Interviewer: What is the target, and where does the binder sit?

Designer: It is a streptogramin A acetyltransferase from Bacteroidota, possibly just one domain. The helical minibinder lies against a helix rich in aromatic and basic residues, and against nearby loops. All structures and outcomes here are computed, not measured.

Interviewer: The target's sequence is: MKLLIREFYRNMKMFFYRAYYRLDNVDKTFYMGGKSLISRDLVAEEYVYIGPNCTIYAGVKIGKYTMFAPEVKVIGDDHNYDQPGLPIIFSGRPEQKETIIGRDVWVGYGAIVTKGITIGDGAIIAANSVVTKDVEPYSIVGGVPAKFIKFRFNAEEIKIHQEMLNKNHRELNLGTKNLTK

The starting binder is: SERPAREVPEARAEFLAALARAIEDGSEASIREAVRKFLYFMPNIFDYIDDEVLGGPAGVERTFQEDLRQQ

Co-folded model of the target and the binder:
Amino acid sequence: MKLLIREFYRNMKMFFYRAYYRLDNVDKTFYMGGKSLISRDLVAEEYVYIGPNCTIYAGVKIGKYTMFAPEVKVIGDDHNYDQPGLPIIFSGRPEQKETIIGRDVWVGYGAIVTKGITIGDGAIIAANSVVTKDVEPYSIVGGVPAKFIKFRFNAEEIKIHQEMLNKNHRELNLGTKNLTK
Amino acid sequence: SERPAREVPEARAEFLAALARAIEDGSEASIREAVRKFLYFMPNIFDYIDDEVLGGPAGVERTFQEDLRQQ
Repeated sequence: MKLLIREFYRNMKMFFYRAYYRLDNVDKTFYMGGKSLISRDLVAEEYVYIGPNCTIYAGVKIGKYTMFAPEVKVIGDDHNYDQPGLPIIFSGRPEQKETIIGRDVWVGYGAIVTKGITIGDGAIIAANSVVTKDVEPYSIVGGVPAKFIKFRFNAEEIKIHQEMLNKNHRELNLGTKNLTK
Repeated sequence: SERPAREVPEARAEFLAALARAIEDGSEASIREAVRKFLYFMPNIFDYIDDEVLGGPAGVERTFQEDLRQQ
């Protein structure tokens, strides 16, 4: 009974928030742990979770099972800064690149991700890190600026995990079966 | 961040009053006001439930994870 009531609450809340934030490109299982500043063009696959007080600028795509802790920021409409004789305010902006965050990524509390980078499947971003470059799949990174710490899995474990990511979520949950009624 | 002091009780009261007027009056203006008050009120209700019933940010995340695992 607790599961049904909580599921109903989550569905009601997200029905309201998808309309409130105009999130037309998120899966119906996308969930927000509270209010955040989110661009309307967000693309989120199934079972993505965004903690409260996050900021997500335009051009972001998030793969399934990815979780943002609270206060994560995906930001940065960079200015050009390499034109001698021209102050930054008048230097314009480079062409904006999509920000791609893969599947089953864990972005730690307060981490900052600069727009226009790719974070590979299975990566982990340590709390309060500032990520300014692409992150390899299954790597754990941290710091300011974020640096590689270690891989999450060895090669065989990555293969197993990647095969899991290629399955539909129902296939994972149906492993027990059902039991007919 | 901190919740505004008038979030739930006052927003609730304002919505309920606007709803009562819309029910009695039935005018487009009174219905529109009730809808506007509802839109301000509902996020405060979600914040209240998330914080006071589900255990704040950690509890909301935990219950989401637990429920997915039990599907």

Does changing the binder's isoleucine 49 to aspartate retain, exceed or fall short of the starting binding?

Designer: It is predicted to fall short. Ile49, in the second helix, rests against the target's Tyr9, and with aspartate no reliable pose emerges. A carboxylate is probably a poor partner for that ring.

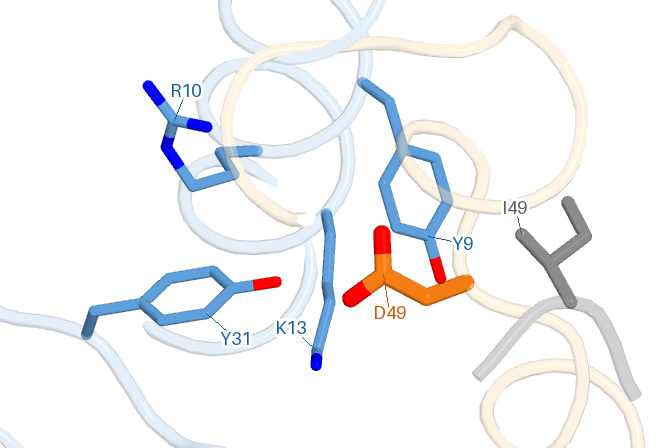
Isoleucine 49 to aspartate, laid onto the earlier pose near target Tyr9 and Lys13, with the old side chain gray, the new one orange and target residues blue. Each close-up shows one of several predicted models, with close polar atoms joined by dashes; the text counts only contacts that most of the models share.

Interviewer: Would leucine 54 to arginine improve the binder?

Designer: Probably not; it looks worse. Leu54 also leans on the target's Tyr9, and the arginine candidate has no dependable placement. That ring seems to prefer nonpolar company here too.

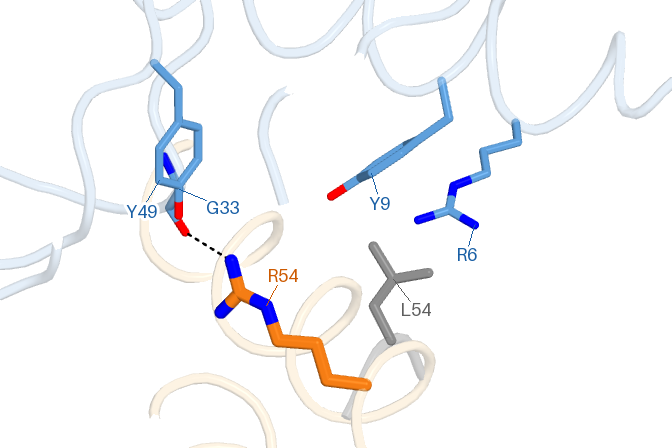
Leucine 54 to arginine, near target Arg6 and Tyr9.

Interviewer: Which way does binding move with phenylalanine 64 to tyrosine plus glutamine 70 to tryptophan?

Designer: Upward, in the prediction. In the third helix, Tyr64 keeps phenylalanine's contacts with target Tyr31 and Tyr49, adds Arg10, and hydrogen-bonds to the Thr29 backbone. Trp70 only grazes target Leu3 and Thr176, where glutamine made no lasting contact. The added hydroxyl is a plausible cause, but neither change is isolated. Both carry forward.

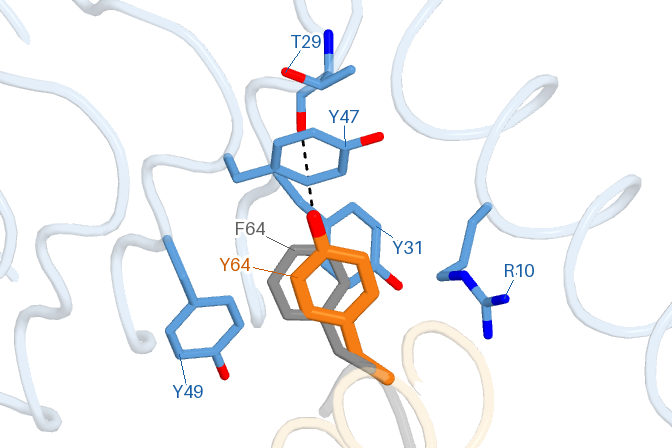
Phenylalanine 64 to tyrosine, among target Arg10, Thr29, Tyr31 and Tyr49.

Interviewer: How does phenylalanine 46 to asparagine, with aspartate 47 to asparagine, compare with the best design so far?

Designer: Its predicted binding falls far short. Phe46 nestles among target Tyr9, Lys13, Phe16 and Tyr17, while Asp47 forms a salt bridge with Lys35. The candidate gives up both ring and charge, either of which could explain why no convincing pose remains.

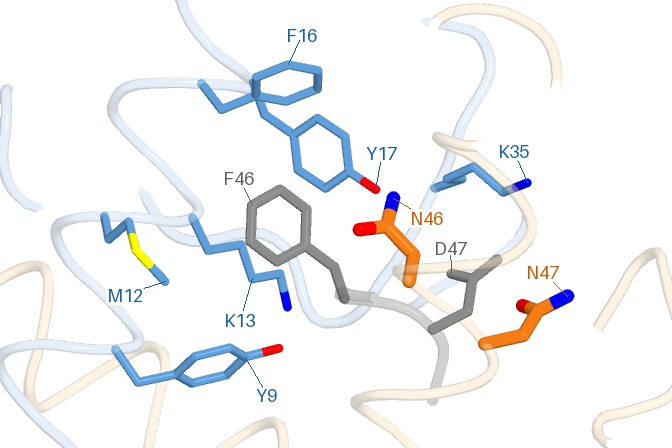
Phenylalanine 46 and aspartate 47 to asparagine, laid onto the earlier pose near target Phe16 and Lys35.

Interviewer: Would phenylalanine 46 to tryptophan and leucine 54 to proline help?

Designer: Probably not; it looks far worse. Both original residues touch the target's Tyr9, and the new binder cannot be placed with confidence. Tryptophan may crowd the site, or proline may distort the helix.

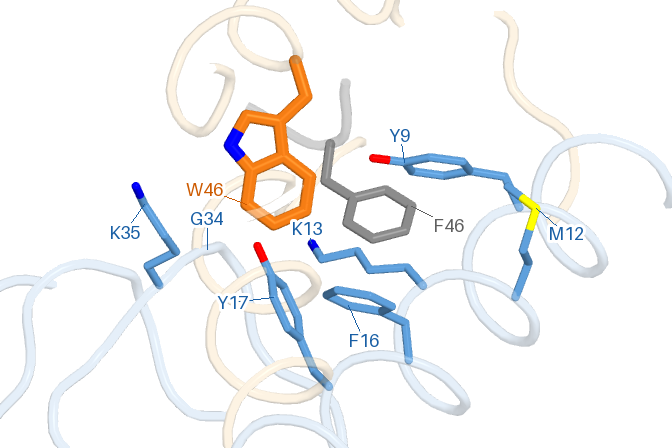
Phenylalanine 46 to tryptophan, laid onto the earlier pose near target Tyr9, Lys13 and Phe16.

Interviewer: Where does binding go with valine 60 to leucine and glutamate 66 to aspartate?

Designer: Sharply downward, as modelled. Val60 sits against the target's Gly33, and Glu66 just brushes Arg6. No trustworthy pose survives. Leucine may be too long for that spot, though aspartate also favors helices less than glutamate does.

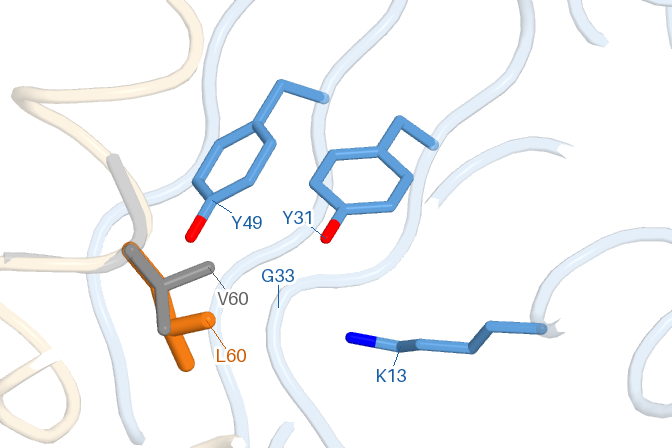
Valine 60 to leucine, near target Tyr31 and Gly33.

Interviewer: Does leucine 39 to alanine, with glutamine 65 to asparagine, match or beat the best design so far?

Designer: It is expected to fall well short. Leu39 covers target Phe16, and Gln65 meets Met67. Shortening both presumably costs packing in two helices at once, and the pose becomes uncertain.

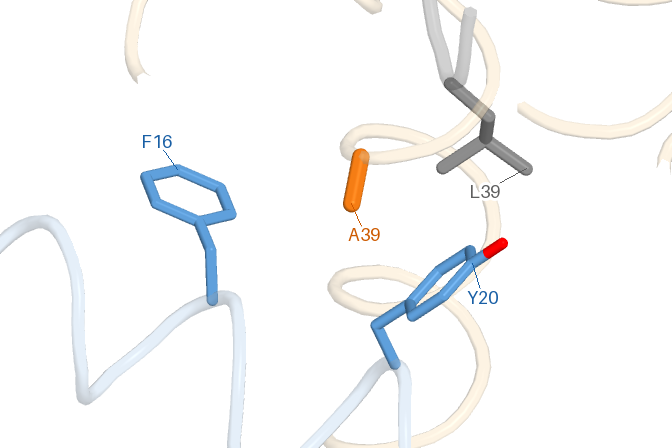
Leucine 39 to alanine, beside target Phe16 and Tyr20.

Interviewer: Would proline 43 to leucine make a better binder?

Designer: Probably yes, by a large margin. Pro43 touches target Phe16 and Tyr20; leucine keeps both and also reaches Tyr17, Tyr21 and Lys35. It likely fills this aromatic patch better and may regularize the second helix. The binder's Glu7 also gains a salt bridge to Lys35, and its Arg36 engages Tyr20. This change is kept.

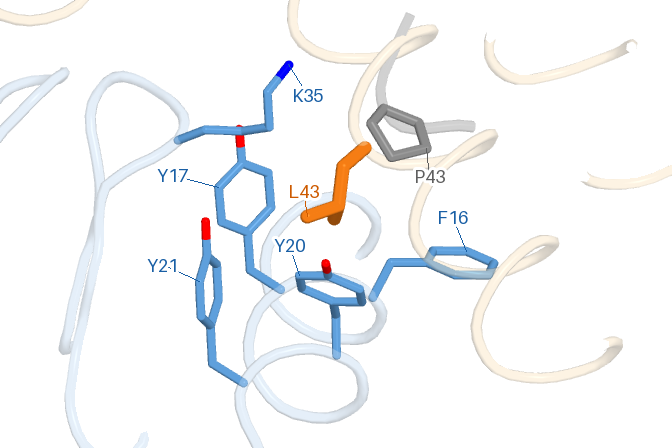
Proline 43 to leucine, among target Phe16, Tyr17, Tyr20, Tyr21 and Lys35.

Interviewer: Which direction does binding take with aspartate 67 to glutamine and glutamine 71 to asparagine?

Designer: Downward, by prediction. Asp67 has salt bridges to target Arg6 and Arg10, whereas Gln71 makes only glancing contacts. In the candidate the pose shifts: Gln67 lies against target Trp106, Gly108 and Ala127, and Asn71 hydrogen-bonds to the Ala127 backbone. Losing the charge may release an anchor.

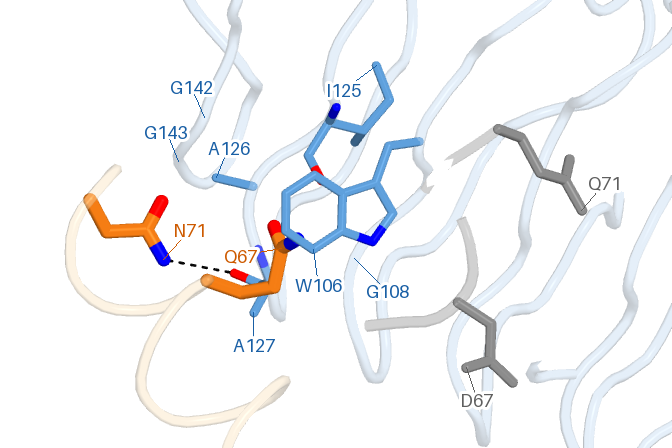
Aspartate 67 to glutamine and glutamine 71 to asparagine, with the old binder laid onto the new pose near target Trp106 and Ala127.

Interviewer: Is binding retained, exceeded or reduced with asparagine 44 to lysine and phenylalanine 46 to tryptophan?

Designer: Greatly reduced, in the model. Asn44 hydrogen-bonds to the target's Lys35; lysine scarcely reaches it, and the binder's Glu7, Tyr40 and Leu43 lose it too. Trp46 keeps phenylalanine's contacts and adds target Tyr17. Repulsion between the lysines is plausible, but tryptophan may share the blame.

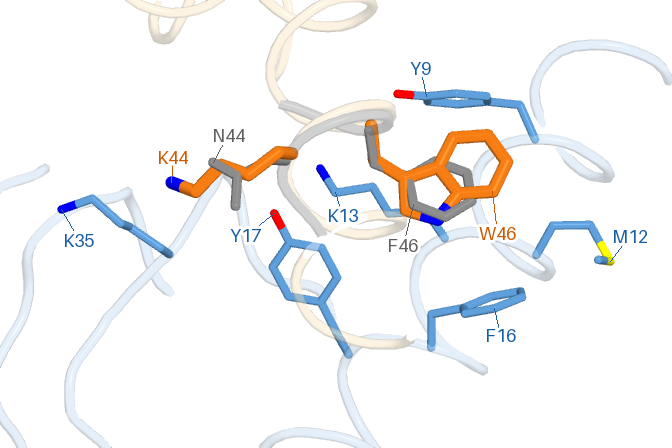
Phenylalanine 46 to tryptophan and asparagine 44 to lysine, near target Phe16, Tyr17 and Lys35.

Interviewer: Would proline 9 to alanine and isoleucine 31 to arginine be an improvement?

Designer: Probably, yes. Neither position, in the first and second helices respectively, contacts the target steadily before or after, and the binder's Arg36 loses a hydrogen bond to the target's Tyr20 backbone. The contacts don't explain the gain. Both changes carry forward.

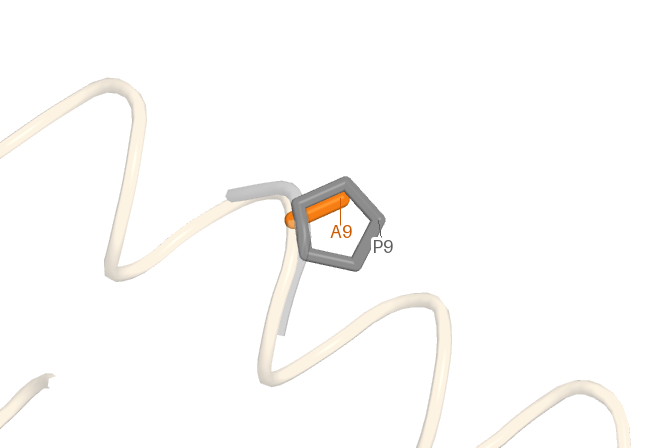
Proline 9 to alanine, with no target residue close enough to draw.

Interviewer: How does binding move with tyrosine 40 to valine and phenylalanine 46 to glutamine?

Designer: Predicted binding drops. Val40 keeps tyrosine's contact with target Tyr20 but loses Lys35. Gln46 retains the backbone hydrogen bond to target Tyr9 and picks up Tyr17, yet stops packing against Tyr9 and Met12. Either missing ring could matter.

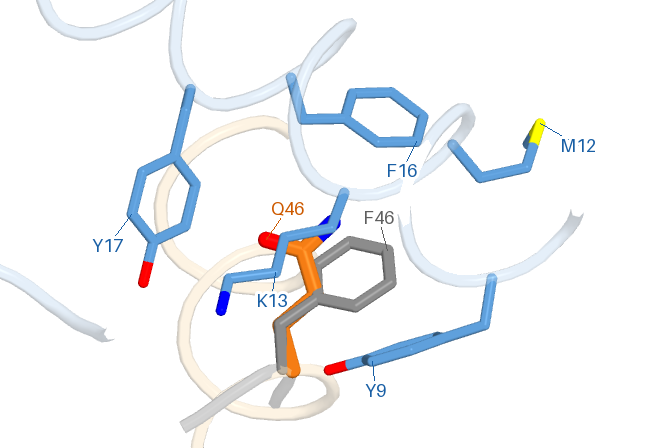
Phenylalanine 46 to glutamine, near target Tyr9, Met12, Lys13 and Phe16.

Interviewer: Does aspartate 47 to glutamate, with glutamate 52 to glutamine, fall short of the best design so far, match it or exceed it?

Designer: It roughly matches it in the prediction, so neither change is kept. Glu47 preserves the salt bridge to target Lys35, trading a hydrogen bond to Tyr17 for one to the Lys35 backbone. Position 52 makes no consistent contact either way.

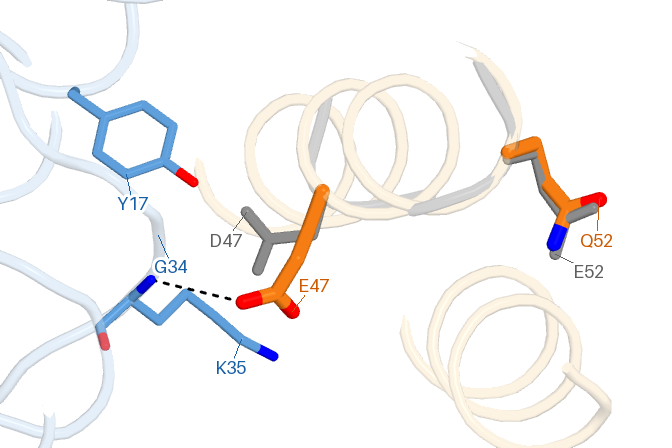
Aspartate 47 to glutamate and glutamate 52 to glutamine, with target Tyr17 and Lys35.

Interviewer: Would leucine 43 to glutamine do better?

Designer: Probably not; it looks worse. Glutamine still reaches target Tyr17, Tyr20, Tyr21 and Lys35, but loses Phe16. With proline also behind leucine, this suggests the patch wants both reach and nonpolar character.

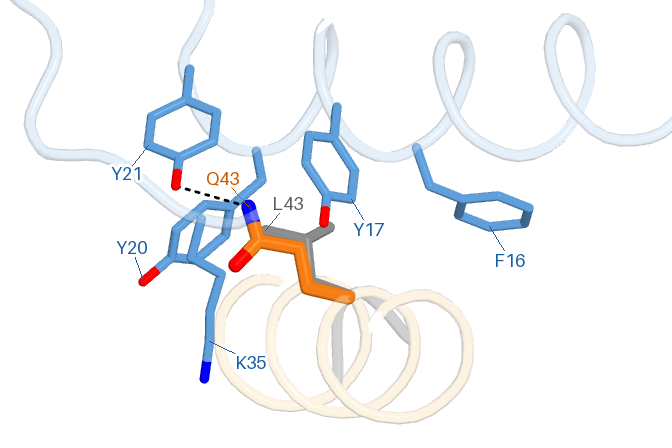
Leucine 43 to glutamine, among target Phe16, Tyr17, Tyr20 and Tyr21.

Interviewer: Where does aspartate 47 to glutamate alone take binding?

Designer: Nowhere; the prediction stays about flat, and aspartate remains. The hydrogen bond to target Tyr17 goes, but the Lys35 salt bridge holds and the binder's Tyr40 gains a hydrogen bond to that lysine. Either acid seems to serve.

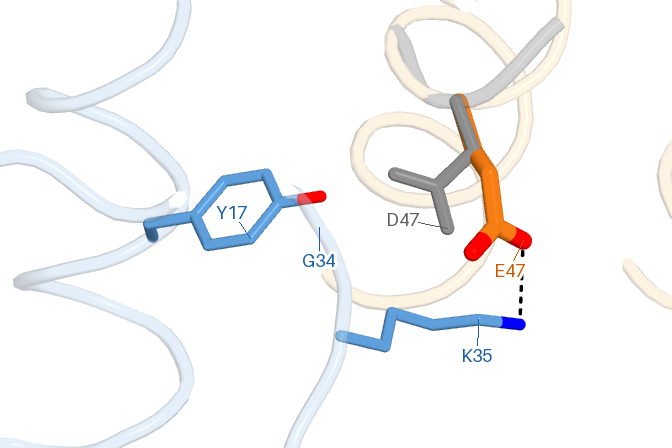
Aspartate 47 to glutamate, beside target Tyr17, Gly34 and Lys35.

Interviewer: Which design comes out best overall?

Designer: The one carrying Ala9, Arg31, Leu43, Tyr64 and Trp70. Its modelled interface is confident, and it is predicted to bind far better than the start.

Its sequence is: SERPAREVAEARAEFLAALARAIEDGSEASRREAVRKFLYFMLNIFDYIDDEVLGGPAGVERTYQEDLRWQ

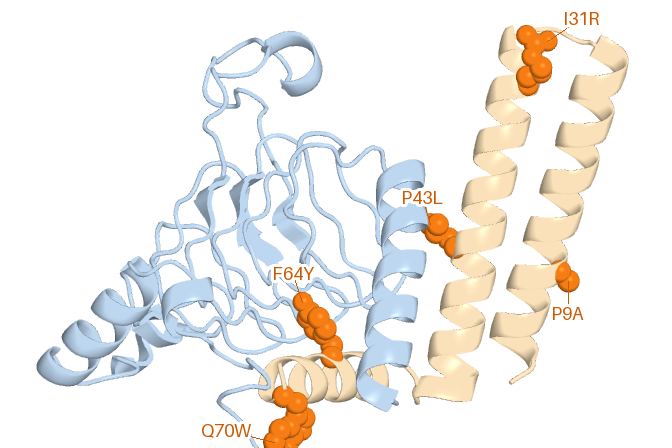
The final complex, target pale blue and binder pale orange, with side chains that differ from the start as orange spheres.

Interviewer: So what does this target want from a binder?

Designer: The predictions favor nonpolar cover for its aromatic helix: the binder's Leu43 amid target Phe16, Tyr17, Tyr20 and Tyr21, Leu39 and Phe46 against Phe16, and Ile49 and Leu54 against Tyr9. Tyr64 suits the loops around target Tyr31 and Tyr49.

They also favor acids facing the target's basic residues: aspartate or glutamate at 47 for Lys35, and Asp67 for Arg6 and Arg10. Asp50 pairs with target Lys13, though it is never varied.

The clearest things to avoid are aspartate at 49, arginine at 54, and proline or glutamine at 43. With less certainty, because the changes come in pairs, the predictions discourage replacing Phe46, shrinking Leu39 or Tyr40, enlarging Val60, neutralizing Asp47 or Asp67, and placing a lysine beside the target's Lys35.